Nanobody variants against a Desulfosarcina cofactor biosynthesis domain protein

The target was a dinitrogenase iron-molybdenum cofactor biosynthesis domain-containing protein from Desulfosarcina, or possibly one domain of it. The site combined strand residues with a short stretch of helix and nearby loops.

Target sequence: MTKIAIPTFRKRVSPVFDTCKHMLVINCKNGSEVGRESIFLDNMTLNERCRIIENLGVTVIICGGISEAFGKILKCVKIELTNGIAGEVEDVLSAYLDGCLDTPKFYMPGFNPNGERK

Starting binder, a 124-residue nanobody (VHH): QVQLVESGGGLVQAGDSLTLSCAASGRTDDTRAMGWFRQHPGKEREFVASIRVALEAPYYADSVKGRFTISRDDVKNMVYLQMNSLKPEDTAVYYCAALNSPRRLKSVSDVDYWGQGTQVTVSS

Numbering runs sequentially along each chain and follows no antibody scheme. All structures and binding outcomes here were predicted by computer, not measured.

In the starting model, binder R32 in CDR1 engaged the target strand at E80, L81 and T82. In CDR2, R52 hydrogen-bonded to the backbone of target Y96 and L97, while A54 and L55 supplied packing. CDR3 met the target loop carrying G99 and D102, and framework D74 formed a salt bridge with target K78. Each variant was made from, and compared with, the best design up to that point, called the parent sequence.

1. I'd call E56S a predicted loss for binding. In CDR2, E56 had only grazed target T2, and serine made no lasting contact. Binder R104 gained a hydrogen bond to the target D98 backbone but stopped packing on target G99, and L55 lost target C28 and G31. The cost may therefore have been indirect.

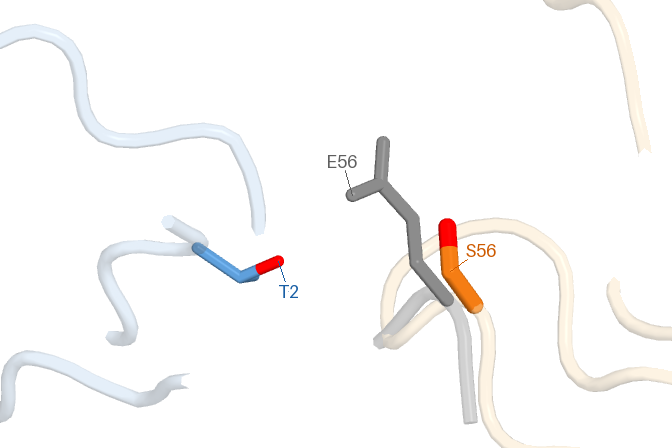
E56S beside target T2, with the old side chain in gray, the new one in orange and the target in blue. Only one of the repeated predictions is pictured each time, with dashes for its possible hydrogen bonds; a bond that most other predictions lack is treated as absent in the text.

2. The L55F + Y59M + P102R variant was expected to bind far less avidly than the parent sequence. L55 had nestled among target C28, G31, Y96 and L97, Y59 had brushed target L97, and P102 in CDR3 had rested on target D102. The variant could not be placed reliably, and no single change could be blamed.

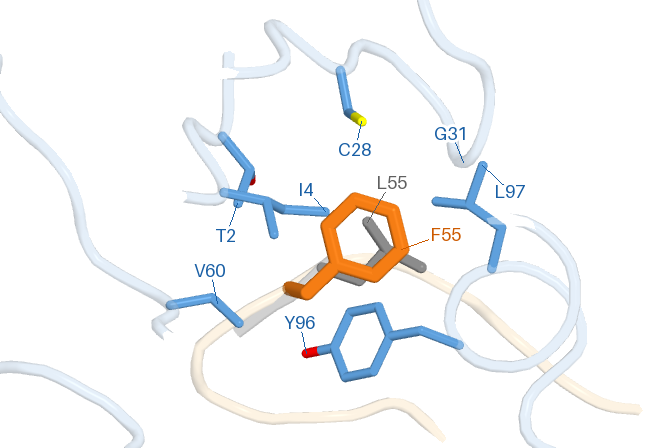
L55F among target C28, G31, Y96 and L97.

3. With A57G, the binder was predicted to bind less strongly. This CDR2 alanine had lightly touched target G31, which glycine did not hold. Its neighbors rearranged: L55 exchanged target C28 for T2, and E56 hydrogen-bonded to the backbone of target M1 and N30. Glycine may have loosened the loop.

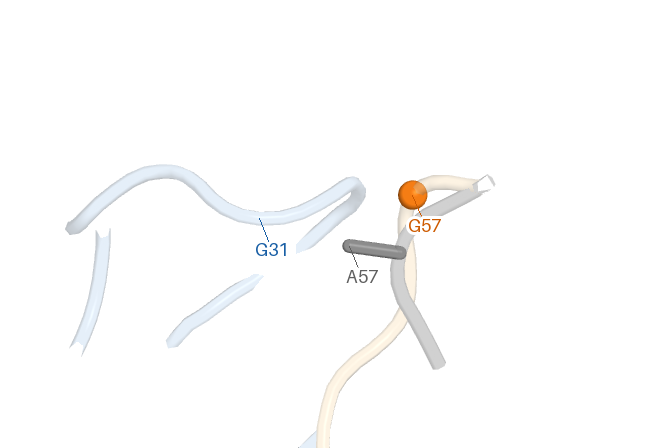
A57G beside target G31.

4. R32Q on the binder: predicted binding fell sharply against the parent sequence. Arginine had made a salt bridge with target E80 and hydrogen bonds to target T82 and the L81 backbone. Glutamine kept only the packing on E80, probably because it lacked the charge and reach for that polar network.

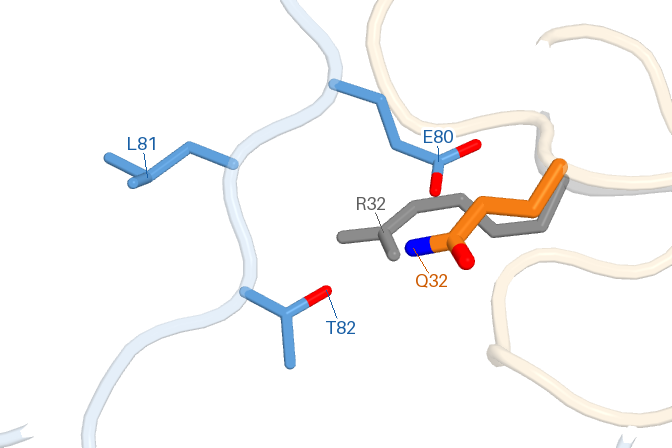
R32Q with target E80, L81 and T82.

5. I'd call R32L a heavy loss in computed binding. Leucine also lay against target E80, but its side chain could supply neither the salt bridge nor the hydrogen bonds. Like glutamine, it suggested that filling this space was not enough.

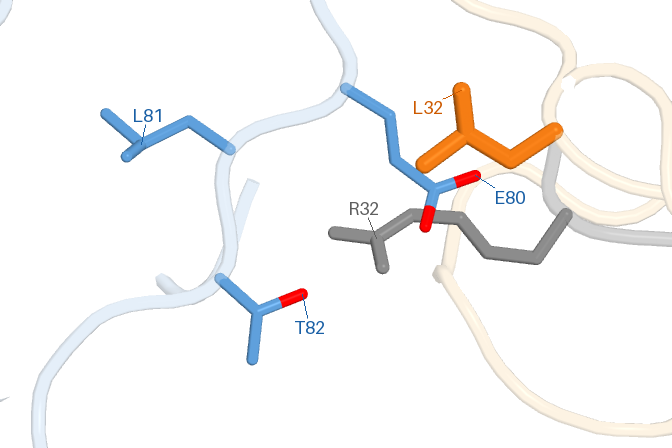
R32L with target E80, L81 and T82.

6. The L55R variant was predicted to bind much less avidly than the parent sequence. No dependable pose emerged. Leucine had occupied a largely nonpolar patch around target C28, Y96 and L97, where burying a charge would presumably be costly.

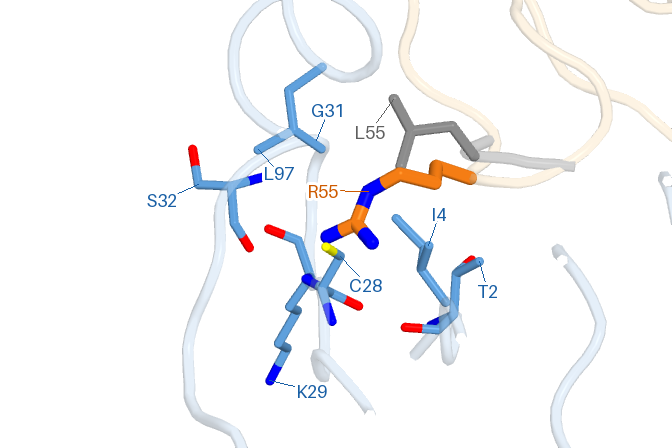
L55R laid onto the earlier design's pose, near target I4, C28, G31 and L97.

7. Given A33S + R104I + D112N, the binder was expected to bind more strongly, and this became the parent sequence. Positions 33 in CDR1 and 112 in CDR3 had no stable target contact before or after. R104 had packed on target G99 and shared a backbone hydrogen bond with it, whereas I104 only skimmed target D98 and G99. Binder S101 gained a hydrogen bond to target D102, binder P102 moved from that residue to target Y96, and R32 lost its salt bridge. These mixed shifts did not identify which change helped.

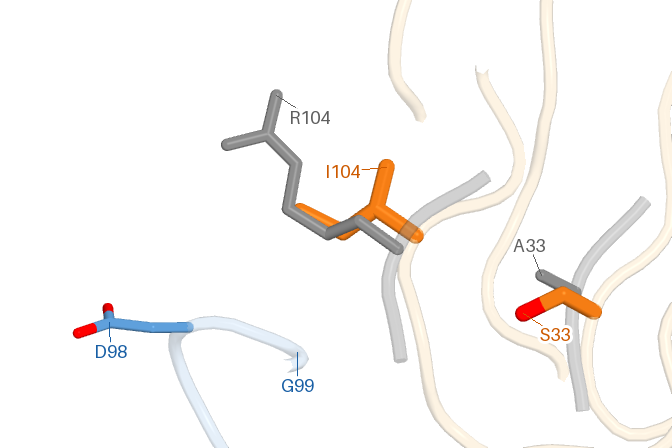
R104I and A33S, with target D98 and G99.

8. R27L + P102S + R103Q on the binder: modelled binding went down against the parent sequence. Position 27 in CDR1 stayed off the target, and S102 kept the packing on target Y96 while adding a hydrogen bond to target E80. Q103 gave up arginine's packing and salt bridge with target D102. That loss was a plausible cause, though it was not isolated.

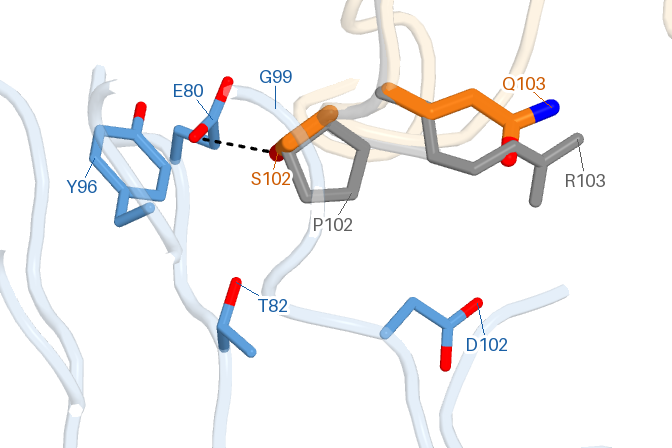
P102S and R103Q with target E80, Y96, G99 and D102.

9. I'd rate R103H a large predicted setback. Histidine still packed against target D102 and hydrogen-bonded to the backbone of target G99 and D102. The salt bridge disappeared, however, as did the hydrogen bond from binder S101. A mostly neutral ring seemed a poor substitute for arginine opposite this aspartate.

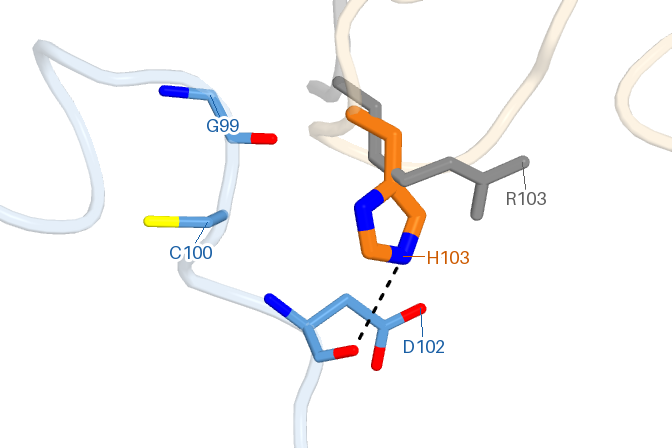
R103H with target G99, C100 and D102.

10. The L55I + I104R + N112D variant was expected to bind far less avidly than the parent sequence. I55 kept target Y96 and L97 and traded target T2 for C28, while binder R52 lost its hydrogen bond to L97. Position 104 still only grazed the target, and 112 stayed clear. Isoleucine's branching may have fitted poorly, but the other changes undid part of variant 7, so the cause remained open.

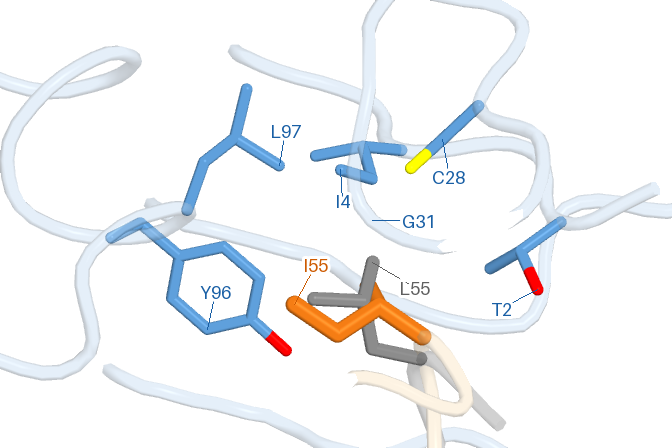
L55I among target T2, C28, Y96 and L97.

11. With Y59R, the binder was predicted to bind much less strongly. Neither residue at this CDR2 position held a steady target contact, yet binder R52 again lost its bond to the target L97 backbone. Tyrosine may have supported the loop, or the added charge may have disturbed R52.

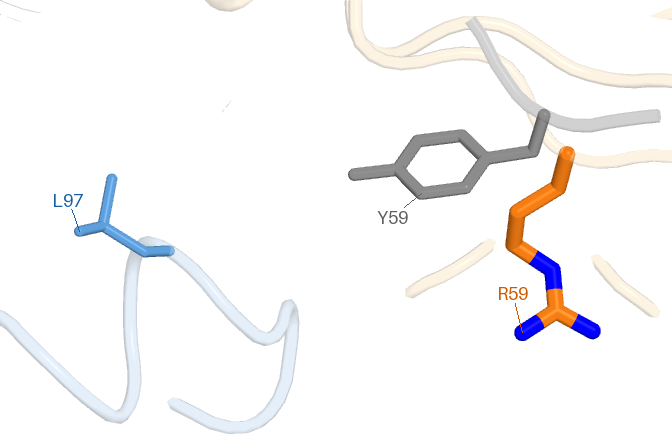
Y59R near target L97.

12. A54N on the binder: computed binding dropped steeply against the parent sequence. Alanine had sat against target E80, with its backbone hydrogen-bonded to target T2. Asparagine left the binder without a credible placement, perhaps because there was room only for a small side chain.

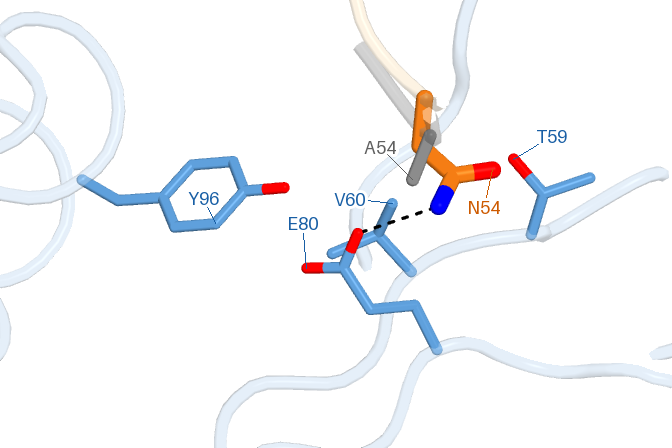
A54N with target T59, V60, E80 and Y96.

13. I'd call R27L + R32E + E56K a major predicted loss. The complex could not be modelled with confidence. Of the replaced residues, only R32 had steadily engaged the target, so repulsion between the new glutamate and target E80 was a reasonable suspect, though the other changes could have contributed.

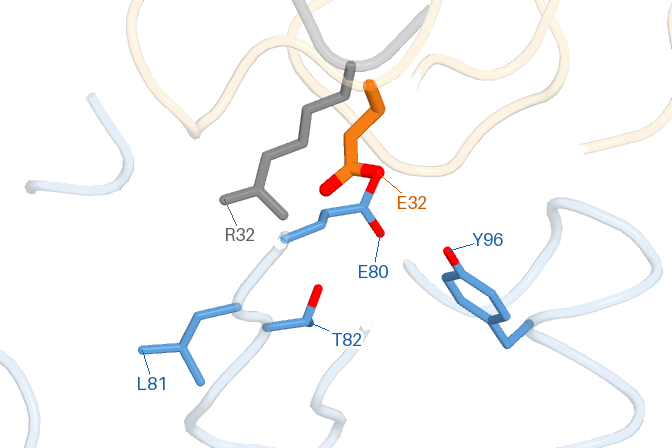
R32E laid onto the earlier design's pose, with target E80, L81, T82 and Y96.

14. The R52Y variant was predicted to bind far less avidly than the parent sequence. Arginine had hydrogen-bonded to the backbone of target Y96 and L97 near a helix end, where exposed carbonyls generally suit a positive donor. Tyrosine yielded no reliable pose and probably could not reproduce that arrangement.

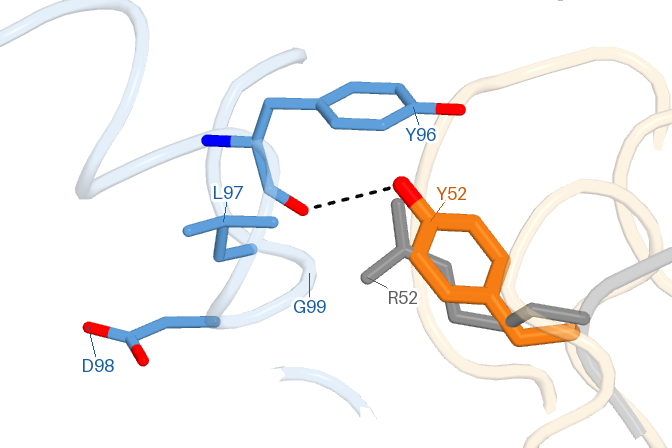
R52Y with target Y96, L97, D98 and G99.

15. Given P102T, the binder was expected to bind more strongly, and the change was carried forward. Threonine lay against target Y96 just as proline had, so the contacts did not explain the gain. Releasing proline's backbone constraint may have let CDR3 settle more comfortably.

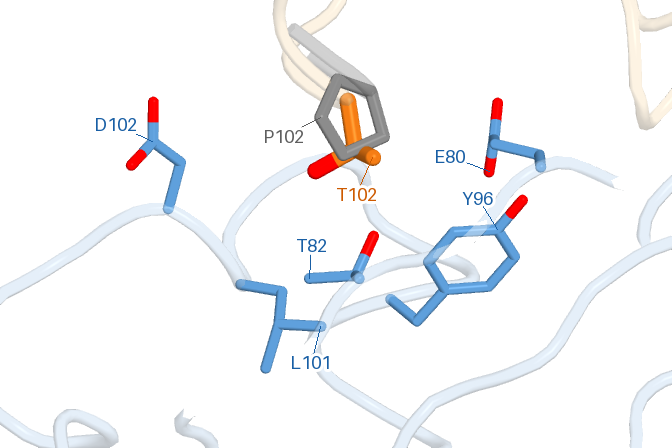
P102T with target E80, Y96, L101 and D102.

16. L55K on the binder: predicted binding fell far below that of the parent sequence. Leucine had packed against target T2, Y96 and L97, and the lysine variant found no convincing placement. As with arginine, a charged side chain appeared ill suited to this patch.

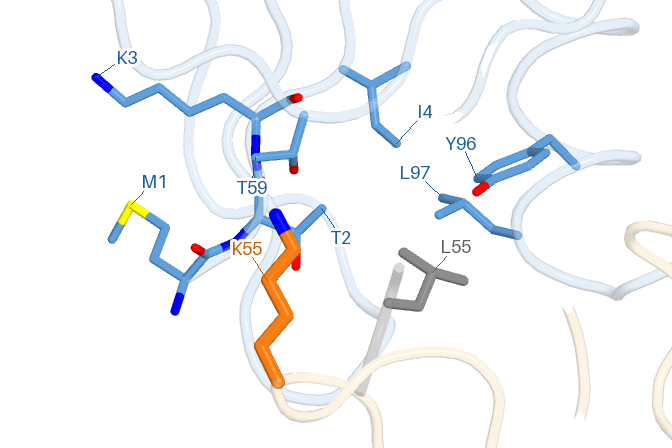
L55K laid onto the earlier design's pose, near target T2, I4, Y96 and L97.

17. I'd call P58T a predicted win for binding, and it joined the parent sequence. Neither residue at this CDR2 position made a lasting target contact. Binder A54 switched its backbone hydrogen bond from target T2 to T59 and packed there too. Binder R32 regained its salt bridge with target E80, while S101 lost its bond to target D102. Replacing proline may have allowed CDR2 to reseat.

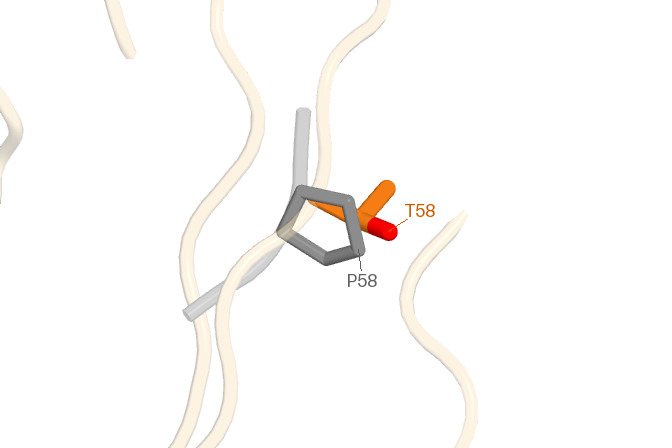
P58T, with no target residue close enough to be drawn.

The best design overall was variant 17, carrying A33S + P58T + P102T + R104I + D112N. It was predicted to bind far better than the starting nanobody, and its interface was modelled with confidence.

Final sequence: QVQLVESGGGLVQAGDSLTLSCAASGRTDDTRSMGWFRQHPGKEREFVASIRVALEATYYADSVKGRFTISRDDVKNMVYLQMNSLKPEDTAVYYCAALNSTRILKSVSDVNYWGQGTQVTVSS

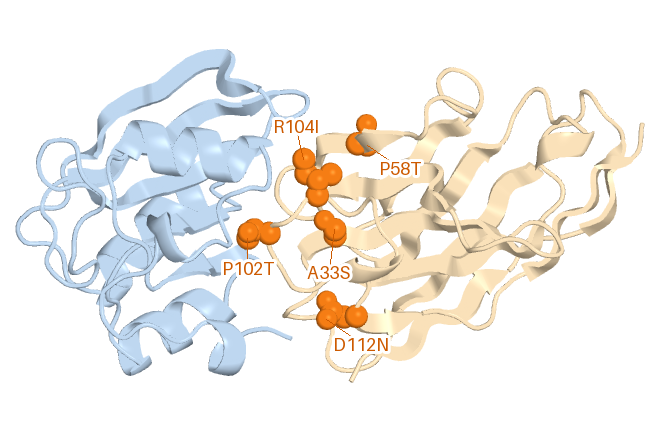
The final complex, with the target in pale blue, the binder in pale orange and side chains that differ from the start as orange spheres.

Against this target, the predictions favored arginine at binder position 32 for target E80, L81 and T82, at 52 for the backbone of target Y96 and L97, and at 103 for target D102. They also favored a small alanine at 54, against target T59 and E80, and leucine at 55, among target I4, C28, G31, Y96 and L97. Binder D74 paired with target K78 but was never varied. Threonine was preferred to proline both at 102, on target Y96, and at 58, away from direct contact. Binder I104 ended up against target D98 and G99, although its own contribution was never isolated.

The predictions disfavored replacing the anchoring arginines, putting a positive charge at 55 or enlarging 54 to asparagine. Phenylalanine and isoleucine at 55 fared badly too, but were tried only alongside other changes. E56S, A57G and Y59R all lowered predicted binding, so CDR2 positions with little target contact could not be assumed safe to change.